Substitutions in a minibinder modeled against an Acinetobacter baumannii hydrolase

The target was an SGNH/GDSL hydrolase family protein from Acinetobacter baumannii.

Target sequence: GKATLNDLDRTLTLEAARWAFWTLKKNFPNAVCFYANPLQRASADSTELAPLVDGLSKMALRYGFTLIDQHHECGIIRDLETGSQHLYLTDGLHPNTAGRILQANYIVSKVVSRMTF

Starting binder sequence: MSLPNVLIVRAEPYEEEDEFIYEDGLYFYKLKYGDDIDEEEQKEYRKKLPEDARLILEMLEEEFERRRNQ

Folding the sequences together gives this model.
């Protein structure tokens, strides 16, 4: 049967991601590769995004990328960004100054933890 | 001593196009860092990055320098 529009869009996105991860590994064989999955955001229902977030993360792992799981681990939480509370997301989507610092600290810490100096 | 080559692929709700486009408001783009990138190309590349991505590269570069000097 025909998939729903959202199901079709997710399938096309996952296949595009698969091709991209494969291509990057092929073209940059000397790079240590990381994939940072999407932040949580106030404007989108996290339960509706979870299958795509999980699918992209598994795809990156399938092709040897180290996962930077900022969706779950960087400290930006949808429930604290809705309504009038904007701790880290100015408009519930884009990081403010504190959010950019929190995100960058997390990503940099993950990257350097996997590398030898 | 050469710097390590790092490739970070991010999927973020940015409207700027990169090498990957996801419909439904997510864009894939990559952050590149390392000695394999030409210095002038890296300056142009960094100018095109969103502010949060540039901060990540700046902080990563600072941390690499700090760890190499230990």
């Amino acid at each position: 049967g025909k998939a729903t529009l959202n199901d079709l869009d997710r399938t096309l996105t996952l296949e595009a991601a698969r091709w991209a991860f494969w291509t990057l590994k092929k073209n940059f064989p000397n790079a240590v590769c990381f994939y940072a999955n999407p932040l949580q955001r106030a404007s989108a229902d996290s339960t509706e995004l979870a299958p795509l977030v999980d699918g992209l993360s598994k795809m990156a792992l399938r092709y040897g990328f180290t996962l930077i799981d900022q969706h779950h681990e960087c400290g930006i939480i949808r429930d604290l960004e809705t309504g009038s509370q904007h701790l880290y997301l100015t408009d519930g989507l884009h990081p403010n100054t504190a959010g950019r610092i929190l995100q960058a600290n997390y990503i940099v810490s993950k990257v350097v933890s996997r590398m030898t100096f | 001593m050469s710097l390590p080559n790092v490739l970070i692929v991010r999927a973020e709700p940015y409207e700027e196009e990169d090498e990957f486009i996801y419909e439904d408001g997510l864009y894939f783009y990559k952050l590149k860092y390392g000695d394999d990138i030409d210095e002038e190309e890296q300056k142009e590349y960094r100018k095109k990055l969103p502010e949060d991505a540039r901060l990540i590269l700046e902080m990563l570069e600072e941390e690499f320098e700090r760890r190499r000097n230990q």

All complexes were computational models, and the binding outcomes drawn from them were predicted rather than measured.

The first design carried I21→V + K30→L. Binder loop residue I21 had no persistent target contact, while K30, in the second strand, grazed target L24. The pair was predicted to be tolerated, ranking about level with the starting binder, which remained the current lead. V21 also made no lasting contact, L30 rested against target L24, and binder F28 gained target T13. The added packing brought no evident net benefit.

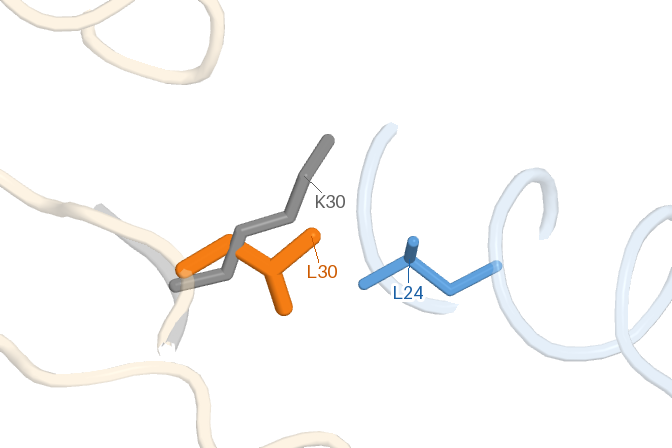
K30→L beside target L24, with the old side chain in gray, the new one in orange and the target in blue. In every panel, a dashed line is a polar contact in that particular model; a bond that most other predictions lack is treated as absent in the text.

The second design introduced L7→P + D52→K + M59→S. In the binder's first strand, L7 lay against target L24 and C33 and formed backbone hydrogen bonds with V32 and F34. In its second helix, D52 touched target R100, and M59 covered target A104 and N105. This design ranked far lower than the current lead and could not be placed reliably. Proline lacks an amide hydrogen and may have broken the strand pairing, although the helix substitutions could also have contributed.

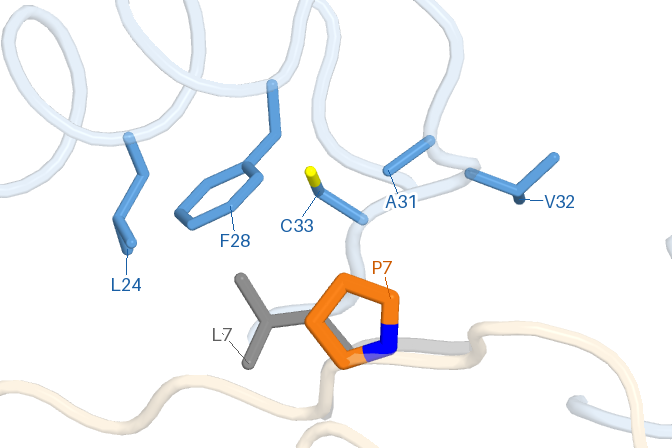
L7→P with target L24, F28, A31, V32 and C33.

Next came I8→N + E19→L + L26→M. Binder I8 sat against target F34 and V111, loop residue E19 had no stable partner, and second-strand L26 met target P38. The combination was predicted to be severely damaging. No dependable binding arrangement emerged, plausibly because asparagine brought a polar amide to a hydrophobic patch, though its effect was not isolated.

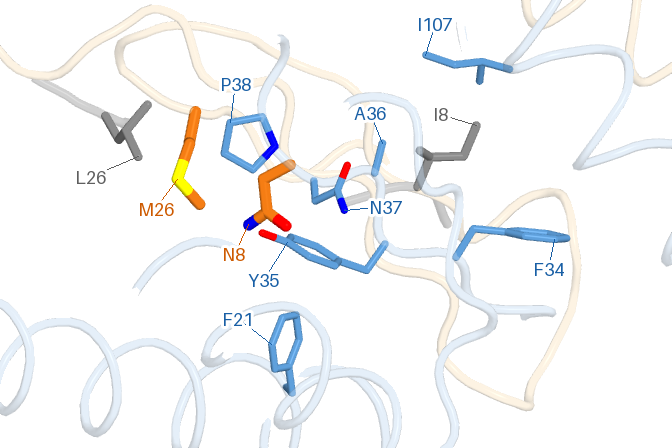
L26→M and I8→N overlaid on the current lead's pose, with target F21, F34, Y35, A36, N37, P38 and I107.

In L26→Y + F28→L + E63→L, the original binder residues contacted target P38, A17 and V112, respectively. The design greatly underperformed the current lead in silico. The binder shifted, Y26 and L28 had no consistent contacts, and L63 only brushed target V108 and V112. Binder M59 gained target V108, but L55 lost target R100 and F64 lost target V112. The reshaped side chains probably fitted the second strand less well to the target.

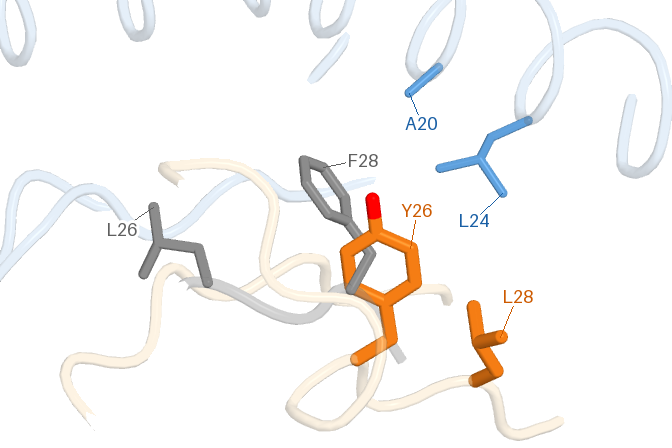
L26→Y and F28→L near target A20 and L24, with the earlier binder superimposed on the new pose.

The fifth design combined V9→L + R10→L + K30→L. Binder V9 touched target F21, Y35 and F65 and paired with the backbone of F34 and A36. Binder R10 hydrogen-bonded to target Q103, and K30 skimmed target L24. This design ranked higher and became the current lead, carrying all three substitutions forward. L9 kept the pairing and the contacts with target F21 and Y35. L10 exchanged the hydrogen bond for light contact with target A36, Q70, Q103 and I107, and L30 settled against target L24. Binder A11 also gained target N37, and L26 gained target L52. Better hydrophobic packing around the paired strand was a plausible cause, but no single leucine could be credited.

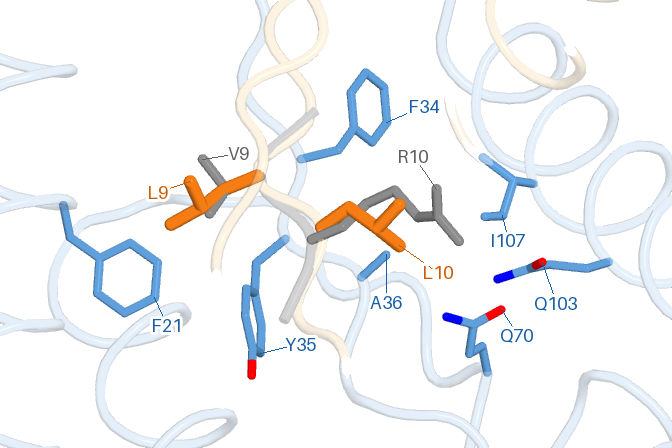
V9→L and R10→L with target F21, F34, Y35, A36, Q70, Q103 and I107.

L60→I + F64→Y altered the binder's second helix, where L60 met target V108 and V111, and F64 spanned target V111, V112, M115 and F117. The result ranked far below the current lead. I60 retained its partners, but Y64 kept only target M115 and F117. The binder moved, L3 and P4 lost target F117 and V32, respectively, and the salt bridge to target R100 passed from binder E51 to D52. Branching near the backbone at position 60, or a hydroxyl near a nonpolar surface at 64, may have unseated the helix.

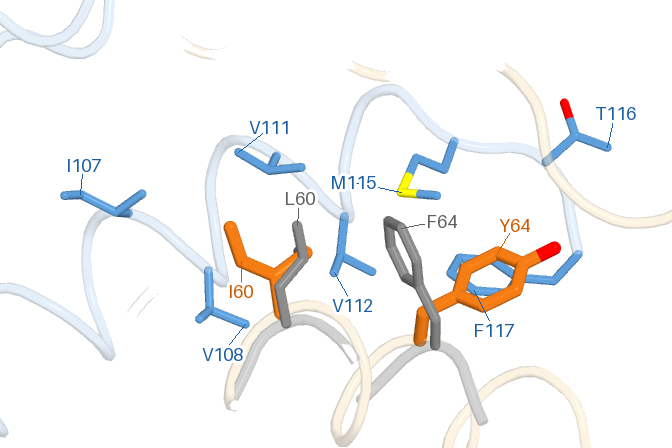
F64→Y and L60→I with target I107, V108, V111, V112, M115, T116 and F117.

The seventh design carried N5→F + A11→W. Binder N5 touched target A31 and bonded to the V32 backbone, while A11 nestled against target Y35, N37 and P38 and bonded to the A36 backbone. The pair was predicted to be highly damaging. In an altered pose, F5 lay against target V32 and F34, W11 found no stable contact, and both positions lost their backbone bonds. Binder I8 also left target V111, and L26 left target P38. Tryptophan was probably too large for the space alanine had occupied.

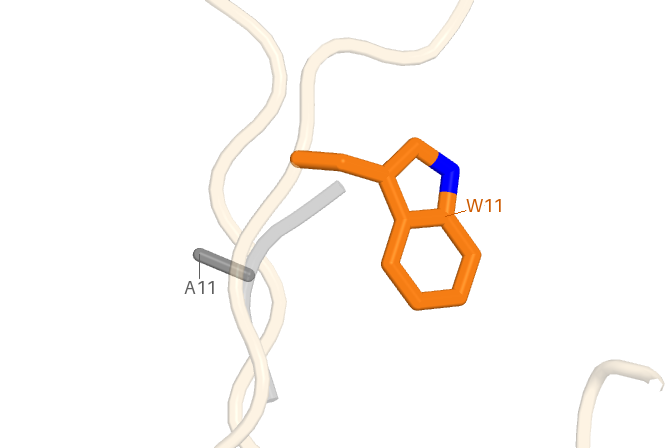
A11→W, with the earlier binder superimposed on the new pose.

P4→L + I56→M replaced a binder loop proline touching target V32 and M115 and a helix isoleucine touching target Q103, A104 and I107. It underperformed the current lead by a wide margin in silico. M56 kept the same partners, whereas L4 retained only target M115. Binder L3 lost target F117, and both E51 and L55 lost target R100. Proline's rigidity or isoleucine's shape may have held these neighbors in place.

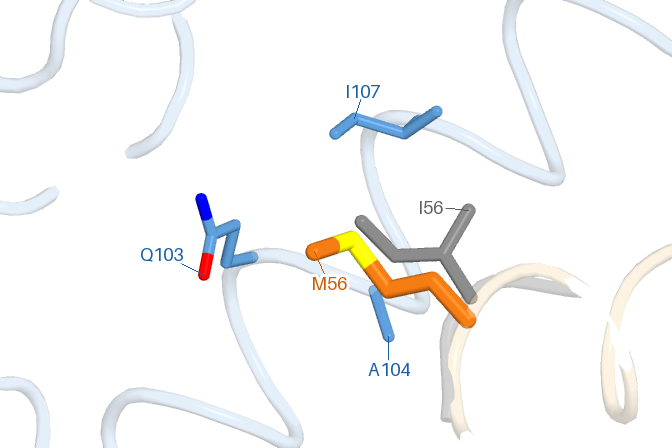
I56→M with target Q103, A104 and I107.

The ninth design introduced V6→E + E15→P + L26→Y. Binder V6 rested on target F34 and M115, E15 grazed target L93, and L26 contacted target P38 and L52. It ranked much lower than the current lead. The binder was displaced: E6 faced target F28 and A31 and took over the backbone bond to target V32 from binder N5. P15 had no regular partner, and Y26 met target T13 and L56. With binder L7 now against target F34 and V111, the strand appeared to have slipped in register, perhaps to avoid burying the glutamate's charge.

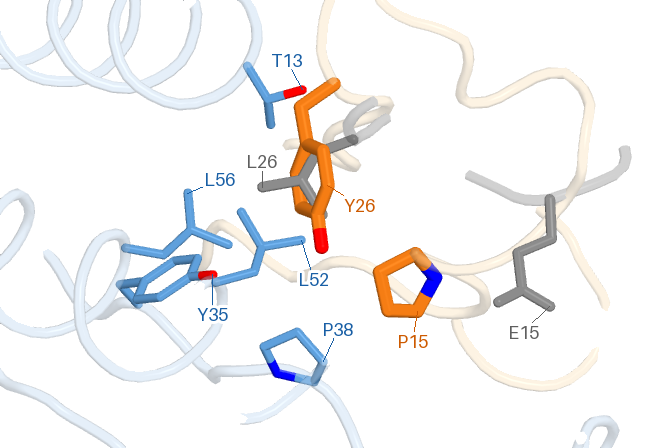
L26→Y and E15→P with target T13, Y35, P38, L52 and L56, the earlier binder overlaid on the new pose.

In A11→V + L55→D + L60→M, binder A11 had adjoined target Y35, N37 and P38, L55 had covered target R100, I101 and A104, and L60 had met target V108 and V111. The design ranked lower than the current lead. V11 preserved the backbone bond but lost target N37, D55 formed a salt bridge with target R100, and M60 touched its partners only lightly. The new charge pair apparently did not make up for the lost packing.

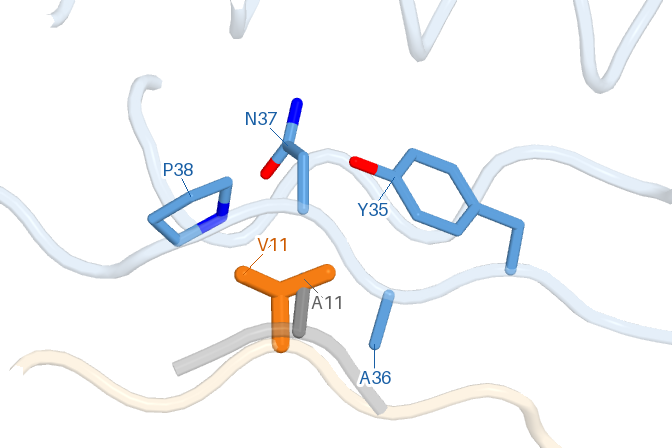
A11→V with target Y35, A36, N37 and P38.

L3→A + V6→T + L9→T followed. Binder L3 leaned on target F117, V6 on target F34 and M115, and L9 on target F21 and Y35. These substitutions were predicted to be strongly damaging together. A3 disengaged, T6 kept its contacts, and T9 lost the aromatic packing while adding a hydrogen bond to the target F34 backbone. The pose changed, drawing binder L26 away from target P38 and L52. Smaller or more polar side chains probably covered this hydrophobic surface poorly.

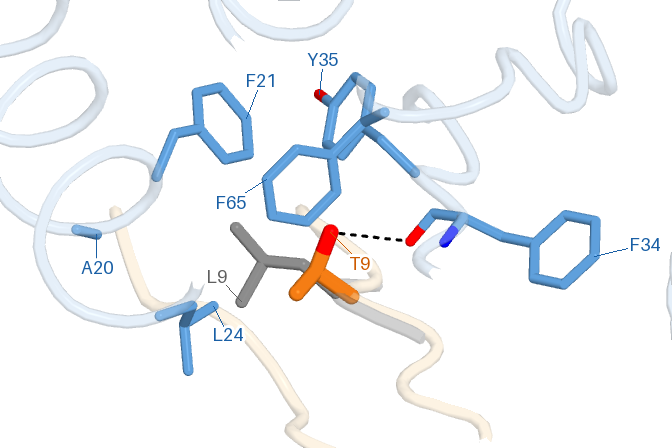
L9→T with target A20, F21, L24, F34, Y35 and F65.

The twelfth design, L55→V + I56→L + M59→A, changed binder helix residues that together covered target R100, I101, Q103, A104, N105 and I107. In silico, it substantially underperformed the current lead. V55 had no sustained contact, L56 kept target A104 and I107, and A59 merely brushed target A104 and V108. The salt bridge from binder E51 to target R100 also disappeared. The shorter side chains at 55 and 59 likely failed to span the gap between the helices.

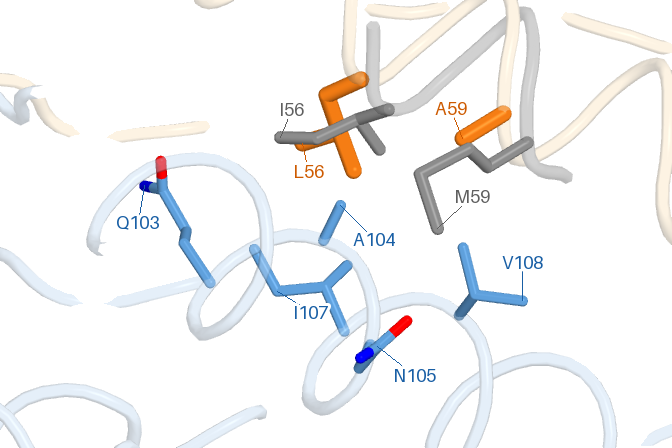
I56→L and M59→A with target Q103, A104, N105, I107 and V108.

I8→W + E15→S + R67→W involved three binder regions. Strand residue I8 contacted target F34 and V111, loop residue E15 skimmed target L93, and helix residue R67 lay along target V112 and F117. The design ranked far lower than the current lead, and its position on the target was uncertain. Contacts therefore offered no explanation, although tryptophan at position 8 might have overfilled a site suited to isoleucine.

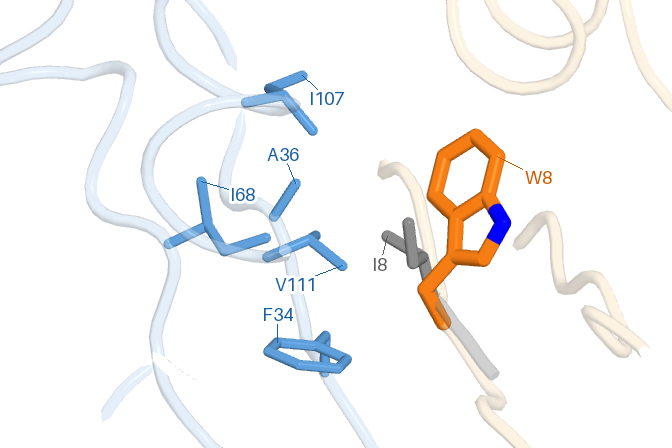
I8→W with target F34, A36, I68, I107 and V111.

The fourteenth design placed P13→F + E15→V + E23→L at binder loop positions. P13 touched target P38, R41 and L93, E15 lightly met target L93, and E23 sat near the similarly charged target E48. The set was predicted to be damaging. F13 exchanged target L93 for L52, V15 still grazed target L93, L23 reached target T13, and binder L9 gained target L24. These contacts did not explain the decline, which may have reflected the loss of proline's constraint on the loop.

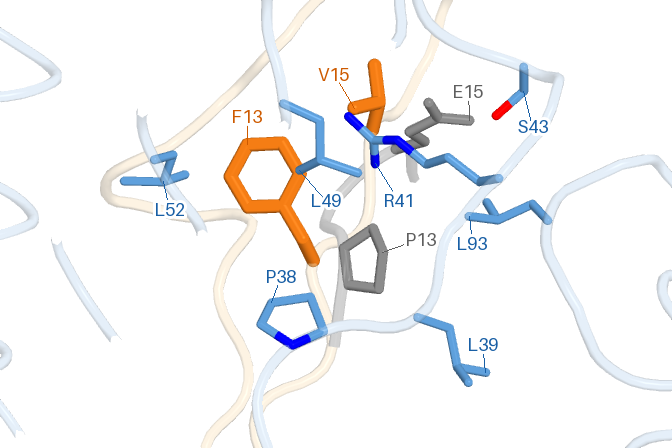
P13→F and E15→V with target P38, L39, R41, S43, L49, L52 and L93.

Another design combined A11→I + E23→G + L60→M. Binder A11 fitted against target Y35, N37 and P38, E23 lay near target E48, and L60 rested on target V108 and V111. It ranked far beneath the current lead. In a shifted complex, I11 faced target A17, F21, Y35 and L56 and lost the backbone bond to target A36. G23 had no lasting contact, M60 kept only target V111, and binder L26 lost target P38 and L52. As with valine and tryptophan, extra bulk at position 11 may have hindered the strand's close approach.

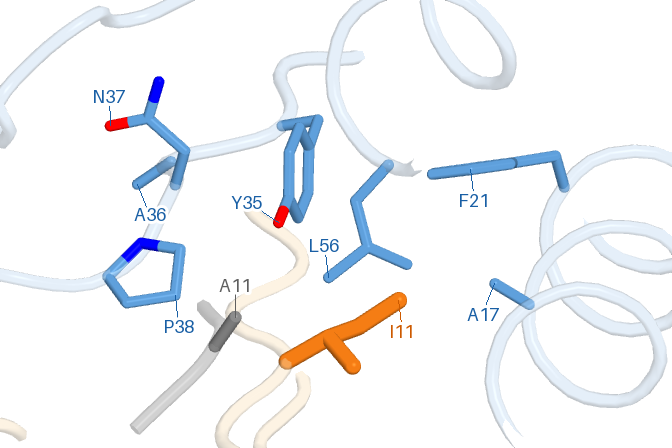
A11→I with target A17, F21, Y35, A36, N37, P38 and L56.

The sixteenth design carried N5→D + F64→I. Binder N5 contacted target A31 and the V32 backbone, and F64 lay across target V111, V112, M115 and F117. The pair was predicted to be advantageous, and this design became the current lead. D5 kept only the backbone bond, I64 retained target M115 and F117, and binder P4 lost target M115. The contacts did not account for the gain, and neither substitution was tested alone. Isoleucine had the same partners as the earlier tyrosine, so any advantage at position 64 might have come from its smaller, wholly nonpolar side chain.

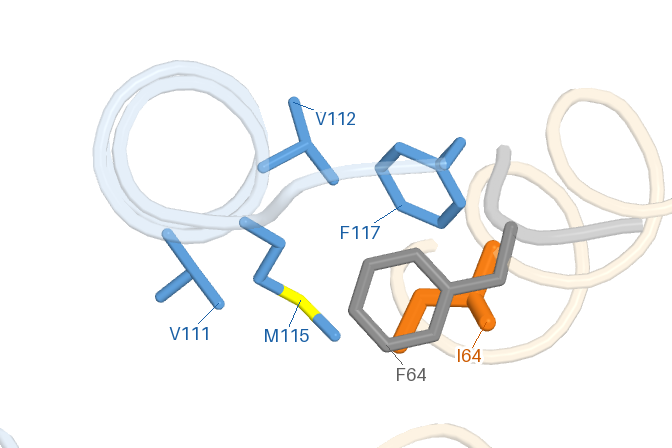
F64→I with target V111, V112, M115 and F117.

The best design overall thus carried N5→D + V9→L + R10→L + K30→L + F64→I. It ranked far higher than the starting binder, and its interface was predicted with confidence.

Final binder sequence: MSLPDVLILLAEPYEEEDEFIYEDGLYFYLLKYGDDIDEEEQKEYRKKLPEDARLILEMLEEEIERRRNQ

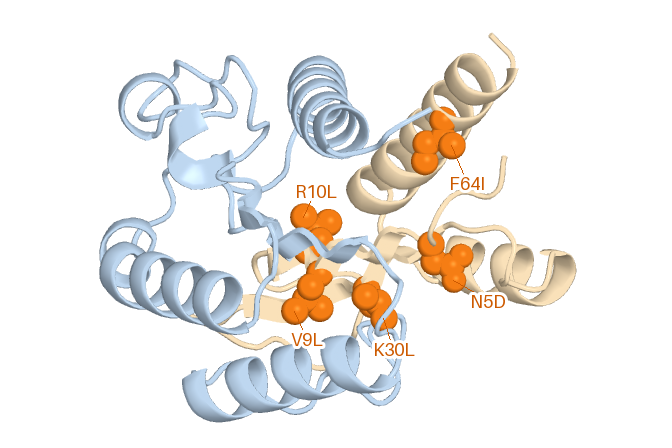
The final complex, with the target in pale blue, the binder in pale orange and side chains that differ from the start as orange spheres.

Overall, the predictions favored a binder whose positions 5, 7, 9 and 11 paired with the backbone of target V32, F34 and A36. The preferred side chains were aliphatic at 6 through 9, facing a surface including target F21, F34, Y35, V111 and M115, with a small alanine at 11. Leucines at binder 3, 10, 26 and 30, phenylalanine at 28 and prolines at 4 and 13 accompanied the best rankings. Along target R100 to F117, the models favored a helix presenting hydrophobic L55, I56, M59, L60 and I64, with binder E51 forming a salt bridge to target R100.

The predictions disfavored designs with proline at binder 7, polar residues at 6, 8 or 9, added bulk at 8 or 11, tyrosine at 26 or 64, shorter side chains at 55 and 59, or isoleucine or methionine at 60. Because substitutions were always made in groups, each of these positional preferences remained an inference.